Biochemist: How does this 74-residue minibinder sit on its target, translation initiation factor IF-1 from Verrucomicrobiota?

The starting design is MSMREVARLLLRVARKIERLLEKYKTKRVMREVDLLVRYIAKNAMTMAMQDPERFRTFVDIAEVFLDYLAEEEQ

The target is MPGEFTIRAKGIVREYLPPATFLVELANGHRLFARVPFKHRDKVSDIKSDSNVIVEISPTDFSNGVLVLDKD

Backbone model:
């Protein structure tokens, strides 16, 4: 049961949907709700409309994802 | 959803995988492609029969994923 296959994709932030959730549009036009992980809750204010972001999506749920905000 | 349509959609993904592998055969790309192919083999028919629109969305997202992998290798 190794179900940890996840998909990473680039997208553009279209709308802030508080709390800590953003509407993100992928290159193919697919839109999803991407949440900011709790460990990065202080970065929510830094994410602007039209920003390029990376989202992580489970193939079991294409409507919801997680923003990838890890930096060096 | 017909079996013919399922095959056509999966061929789109397969062709995109072939193009990616012609350019990049890194350990990372090979691993991610293997995971995608295994997921398709296990789940695609059930998804297509139970929820055709979800299957069409899966195919589109799989192609975006393959584009992401190619960009990371550039």
């Amino acid at each position: 049961m190794p179900g940890e296959f996840t998909i990473r994709a680039k997208g553009i932030v279209r709308e802030y949907l508080p709390p800590a959730t953003f509407l993100v549009e992928l290159a193919n036009g697919h839109r999803l709700f991407a949440r900011v992980p709790f460990k990065h809750r202080d970065k929510v204010s830094d994410i602007k409309s039209d920003s390029n972001v990376i989202v992580e999506i489970s193939p079991t749920d294409f409507s919801n994802g997680v923003l990838v905000l890890d930096k060096d | 959803m017909s079996m013919r349509e399922v095959a056509r959609l999966l061929l789109r993904v397969a062709r995109k995988i072939e193009r990616l592998l012609e350019k990049y055969k890194t350990k990372r790309v090979m691993r991610e492609v293997d995971l995608l192919v295994r997921y398709i083999a296990k789940n695609a028919m059930t998804m297509a029969m139970q929820d055709p629109e979800r299957f069409r969305t899966f195919v589109d997202i799989a192609e975006v994923f393959l584009d992401y992998l190619a960009e990371e290798e550039q």

Structural biologist: The structures and binding outcomes here all come from computation, not measurement. The binder's second helix lays L35, L36 and Y39 against F5, in a target loop. Its third helix gathers R54, T57, F58 and I61 around the target's F62, also in a loop. Further along, V64 meets target N28, while F65 and Y68 reach the target strand carrying I7, R8 and A9. We compare each mutant with its parent, the best design so far.

Biochemist: Take E32Y with V64T. Binder E32 only grazes target F5 and T6, while V64 rests on N28. Is this mutant predicted to be the better binder?

Structural biologist: No, predicted far worse. It has no reliable placement on the target, so its contacts are unknown. Tyrosine adds bulk at the rim and threonine makes a packing side chain more polar; either could be responsible.

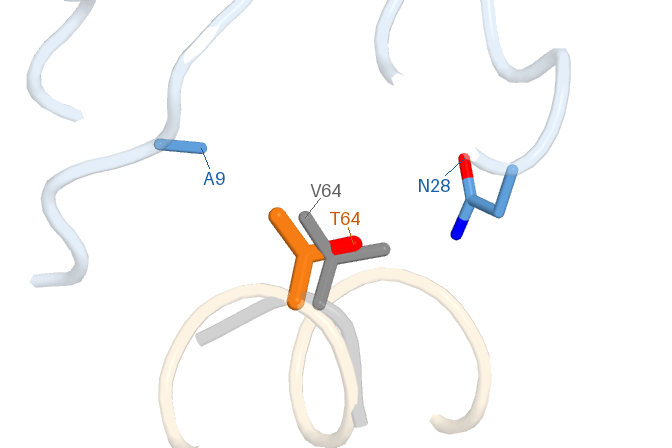
V64T is shown with the old side chain in gray, the new one in orange, and target A9 and N28 in blue. Dashes in these pictures mark polar contacts in a single prediction; only those that persist from model to model count as bonds in the text.

Biochemist: In the third helix, F58 leans on target F62 and D60 brushes target N28. Is the F58S, D60E mutant expected to bind more strongly or more weakly than the parent?

Structural biologist: Much more weakly, with no trustworthy arrangement to inspect. Losing the ring beside F62 seems likelier to matter than lengthening an acid, but the substitutions come together.

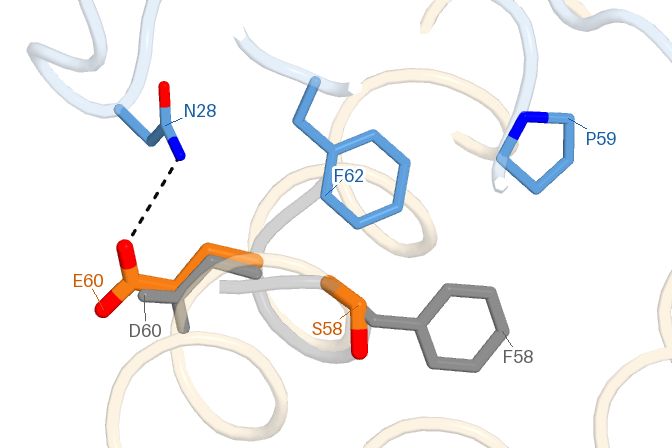
F58S and D60E appear with target N28, P59 and F62.

Biochemist: Binder F65 lies against target F5, I7 and R8. Predicted gain, loss or no change from F65T?

Structural biologist: A loss. Threonine keeps I7 and hydrogen-bonds to the backbone of R8, but gives up the packing against F5 and R8. The new bond apparently cannot replace a broad ring.

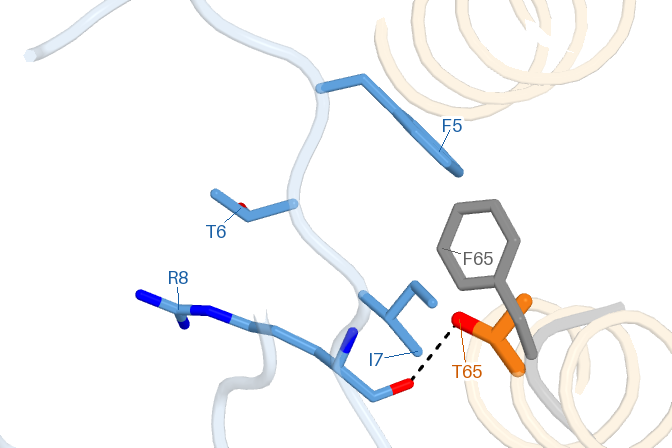
F65T is drawn beside target F5, I7 and R8.

Biochemist: L35I and Y39F change two residues touching target F5, with Y39 also reaching P59. Does the pair improve predicted binding?

Structural biologist: No, it comes out far worse, and its position on the target is uncertain. Both substitutions look conservative, so leucine's shape, tyrosine's hydroxyl or both may matter.

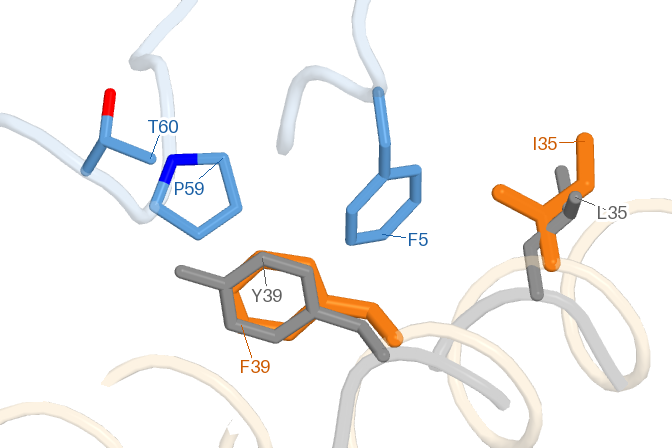
Y39F and L35I are shown with target F5, P59 and T60.

Biochemist: Y39I alters that same contact with F5 and P59, and comes with I61M, where isoleucine meets target I7, H30 and F62. Stronger or weaker in the prediction?

Structural biologist: Weaker. One substitution removes a ring and the other brings a longer, flexible chain, but there are no dependable contacts to explain the result.

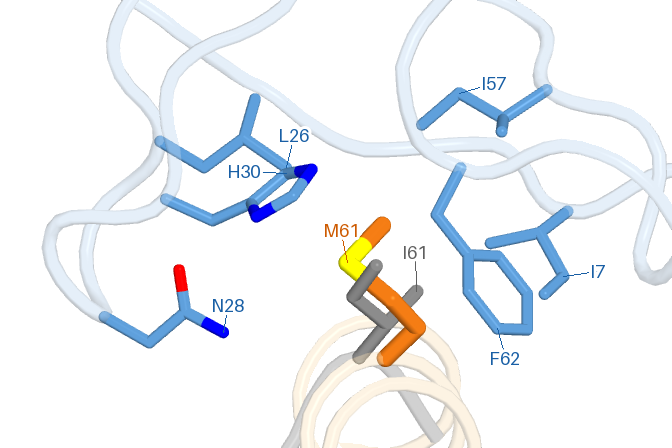
I61M appears among target I7, L26, H30 and F62.

Biochemist: F58W enlarges the binder ring that touches target F62. Is that a computed gain, a loss or no change?

Structural biologist: A loss, without a settled binding geometry. Tryptophan may be too bulky here; being aromatic does not seem to be enough.

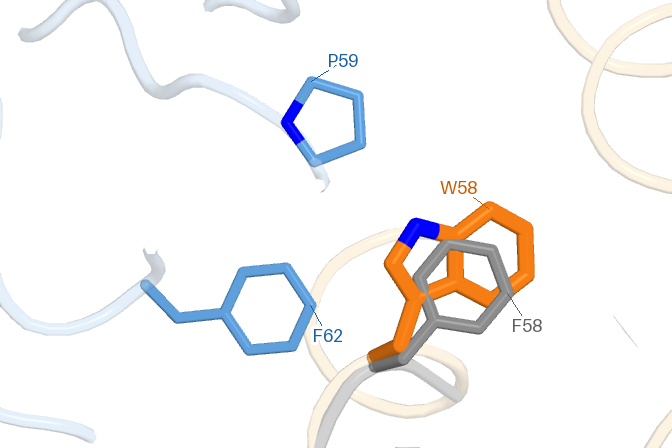
F58W is drawn with target P59 and F62.

Biochemist: Binder L36 contacts target F5, and F65 spans F5, I7 and R8. Is the L36V, F65Q mutant predicted to bind better?

Structural biologist: No, predicted worse. How it docks is unclear, though a shorter chain at 36 and a polar one at 65 could both thin the hydrophobic cover around F5.

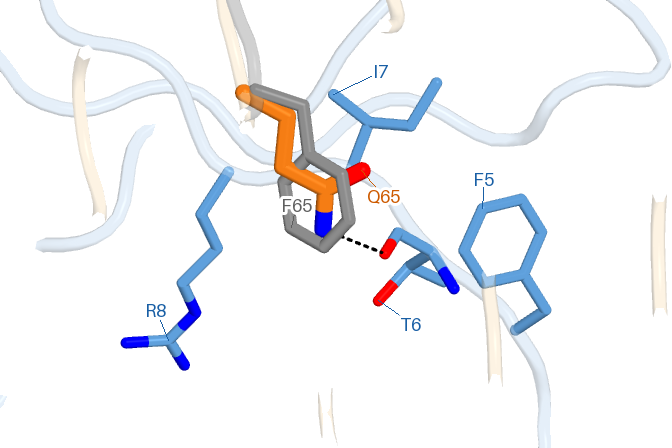
F65Q is shown beside target F5, I7 and R8.

Biochemist: Now Y39I, at the F5 and P59 contact, joins R54L. Binder R54 hydrogen-bonds to the target backbone at P59 and T60 and lies against T60 and F62. Should we expect stronger or weaker binding?

Structural biologist: Far weaker, with no convincing placement. Leucine's side chain cannot make arginine's hydrogen bonds, which plausibly adds to any cost of losing the tyrosine.

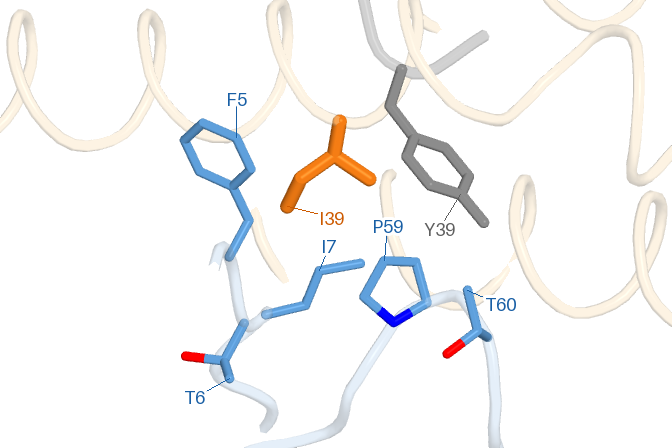
Y39I appears with target F5, I7, P59 and T60.

Biochemist: Binder E71 makes only glancing contact with target K10. Gain, loss or no change in predicted binding from E71R?

Structural biologist: A loss. The new contacts are uncertain, but replacing a negative charge with a positive one near lysine probably introduces repulsion.

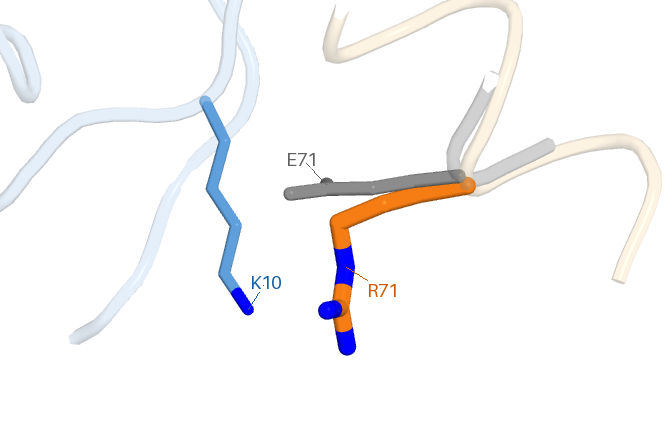
E71R is drawn beside target K10.

Biochemist: The parent is still the starting design, with I61 against target I7, H30 and F62. Is I61L predicted to be the better binder?

Structural biologist: Yes, predicted far better, and it becomes the parent. Leucine keeps H30 and F62 but lets go of I7, while binder L35 picks up target G3. Those contacts hardly explain so large an effect. Leucine's branching may fit this spot better, and it generally suits a helix better than isoleucine does.

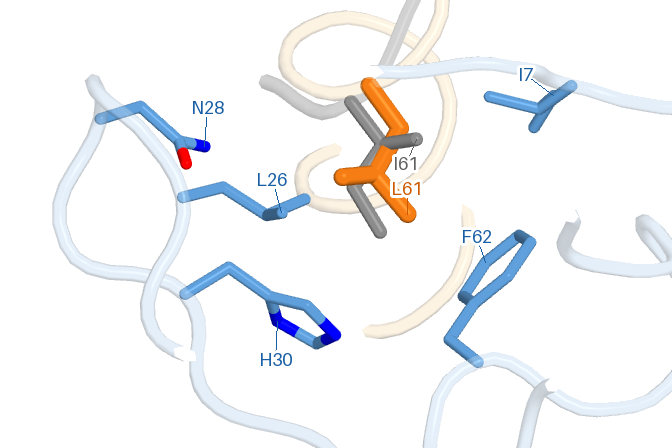
I61L is shown among target I7, L26, H30 and F62.

Biochemist: On that parent, F58W comes with F65D. The old rings touch target F62 and target F5, I7 and R8, respectively. Is modelled binding stronger or weaker?

Structural biologist: Much weaker. W58 reaches F5 as well as F62, and D65 touches F5 and I7 and bonds to the R8 backbone. Binder L61 and V64 add target I7 and A9, respectively, while R54 stops packing against T60. Tryptophan is already unfavorable alone in the starting design, and partly burying an acid probably costs more.

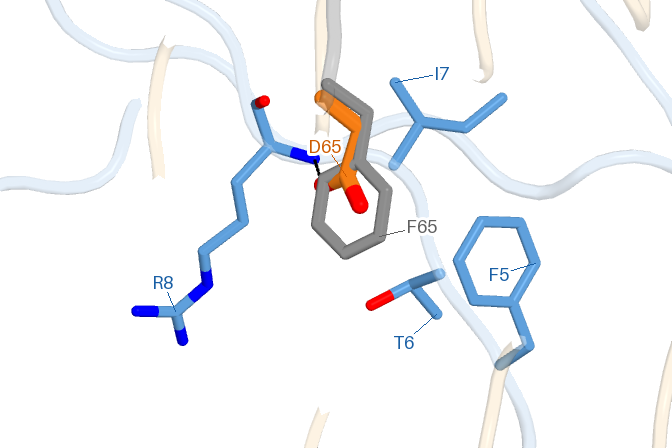
F65D appears beside target F5, I7 and R8.

Biochemist: Binder L35 now touches target G3 and F5, and R54 holds the loop at P59, T60 and F62. Predicted gain, loss or no change from L35F with R54L?

Structural biologist: A large loss. F35 retains only F5, and L54 only F62. The missing backbone hydrogen bonds are a reasonable suspect, since both mutants containing R54L fare badly, but neither isolates it.

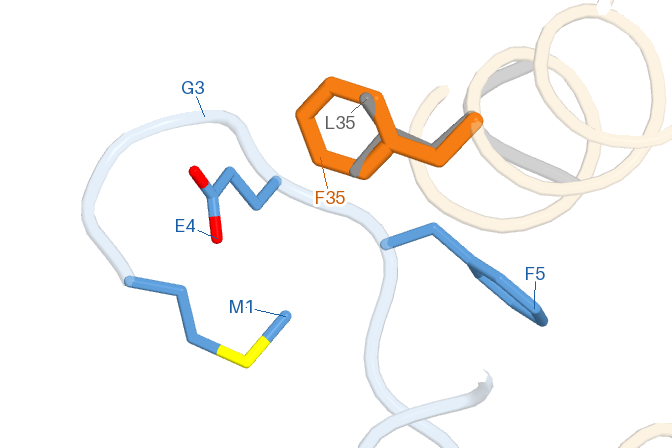
L35F is drawn with target G3, E4 and F5.

Biochemist: L35V shortens the residue on G3 and F5, and D60L replaces the acid that skims target N28. Is this mutant expected to bind better?

Structural biologist: No, far worse. V35 keeps F5 without G3, and L60 still hardly reaches N28, although binder L61 gains target I7 and V64 gains A9. Valine may lack the reach, or leucine may be poorly suited to the rim.

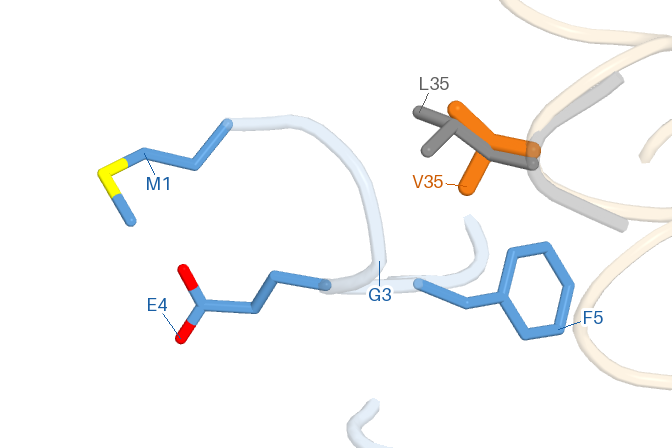
L35V is shown with target G3, E4 and F5.

Biochemist: What about V64L with F65H? Binder V64 sits on target N28, and F65 on F5, I7 and R8. Stronger or weaker than the parent, as predicted?

Structural biologist: Stronger, so both carry forward alongside I61L. L64 reaches target L26 as well as N28. H65 keeps F5 and I7 and hydrogen-bonds to the R8 backbone. Binder L61 regains I7, while Y68 loses A9. Leucine may extend the hydrophobic packing, and histidine offers a ring and a polar bond together, but neither can take the credit alone.

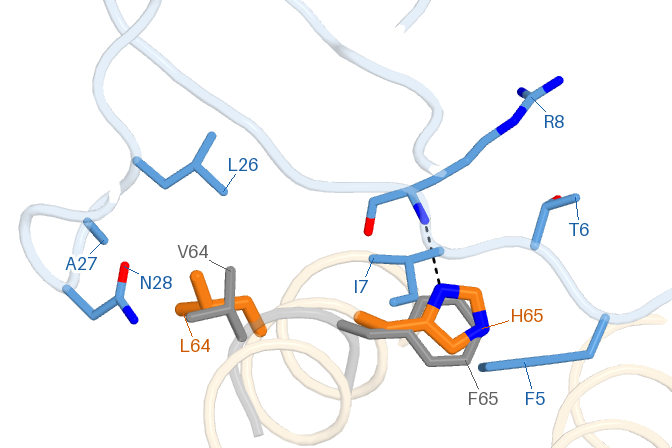
F65H and V64L appear with target F5, I7, R8, L26 and N28.

Biochemist: L36Q and L64N put amides in place of the leucines on target F5 and on L26 and N28. A computed gain, loss or no change?

Structural biologist: A large loss. Q36 still meets F5, but N64 only skims its neighbors, and binder L61 loses target H30. New hydrogen bonds from D60 to target N28 and from Y68 to target R8 do not rescue it, suggesting that the nonpolar packing is worth more.

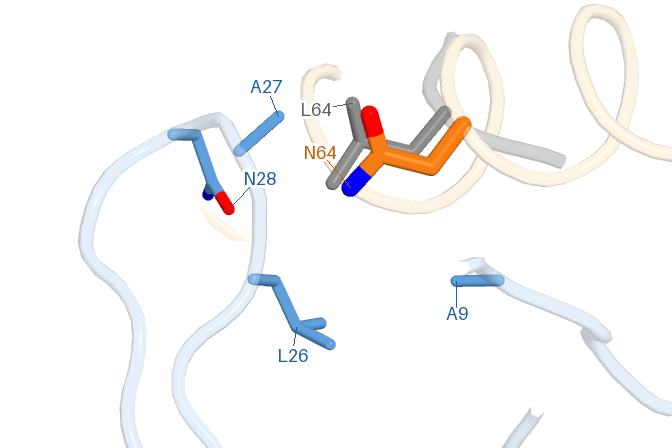
L64N is drawn among target A9, L26, A27 and N28.

Biochemist: Binder H65 touches target F5 and I7 and bonds to the R8 backbone. Does H65E make a better predicted binder?

Structural biologist: No, a worse one. Glutamate keeps that bond and I7 and lies against R8, and binder F58 gains I7, but position 65 loses F5. As with threonine and aspartate, the backbone bond seems insufficient without a ring.

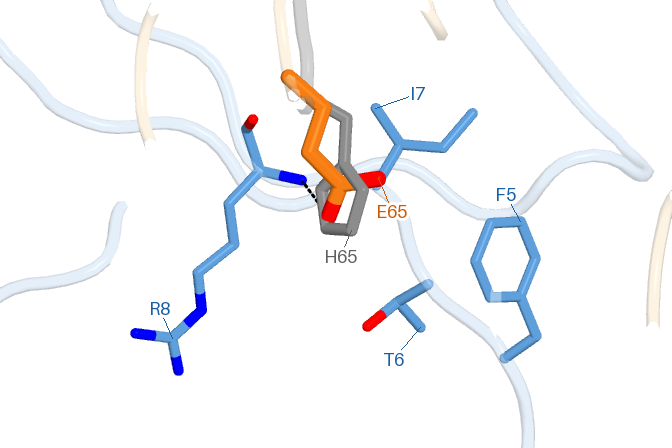
H65E is shown beside target F5, I7 and R8.

Biochemist: In this parent, L35 rests on target F5, and Y39 on F5 and P59. Is the L35N, Y39K mutant predicted to be stronger or weaker?

Structural biologist: Far weaker. Both new residues keep the same partners, and a close approach between like charges, binder R28 and target R8, disappears, so the contacts alone do not explain it. Polar and charged side chains may simply be poor company for phenylalanine and proline.

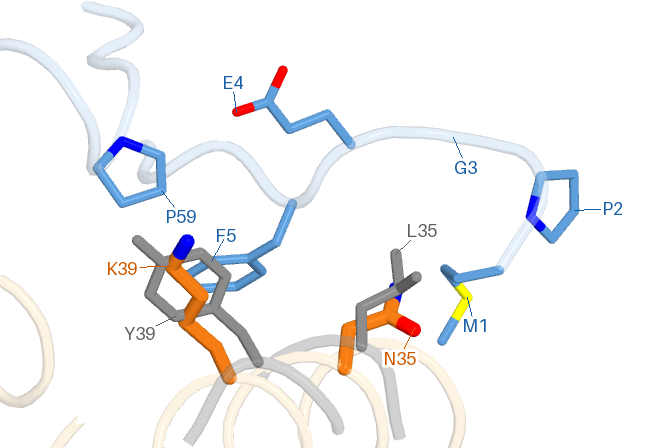
L35N and Y39K appear with target G3, E4, F5 and P59.

Biochemist: Which design comes out best overall?

Structural biologist: The one carrying I61L, V64L and F65H. It is predicted to bind far better than the start, and its interface is modelled with confidence.

Its sequence is MSMREVARLLLRVARKIERLLEKYKTKRVMREVDLLVRYIAKNAMTMAMQDPERFRTFVDLAELHLDYLAEEEQ

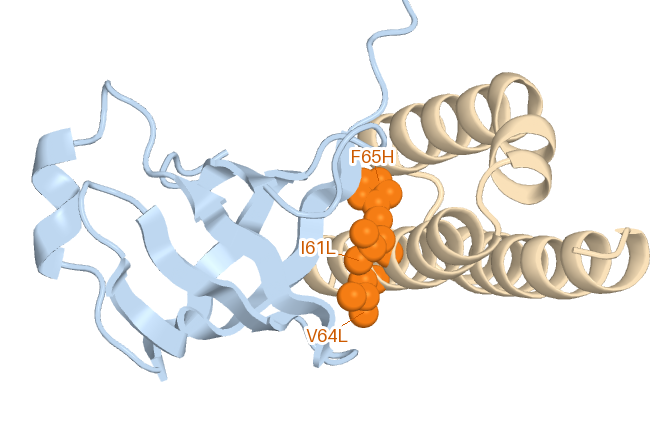
The whole final complex shows the target in pale blue and the binder in pale orange, with side chains that differ from the start as orange spheres.

Biochemist: So what does this target want from a binder?

Structural biologist: The predictions favor closely fitted hydrophobic side chains around the target's F5 and F62 and the patch formed by I7, L26 and H30. The clearest preference is leucine at binder position 61, whose benefit appears on its own. Leucine at 64 and histidine at 65 are favored as a pair, one reaching target L26 and the other holding a ring against F5 while bonding to the R8 backbone.

They also favor keeping binder L35, L36 and Y39 around target F5, and R54 bonded to the backbone at P59, though that evidence comes from paired substitutions. Phenylalanine suits position 58, and glutamate suits 71, where it forms a salt bridge with target K10 in the final model. Binder T57 rests on target F62, and Y68 on R8 and I54, but neither is varied.

The things to avoid are tryptophan at 58, a positive charge at 71, loss of the ring at 65 and, less certainly, polar replacements for the interface leucines. An added hydrogen bond is no assurance of better predicted binding when packing is lost with it.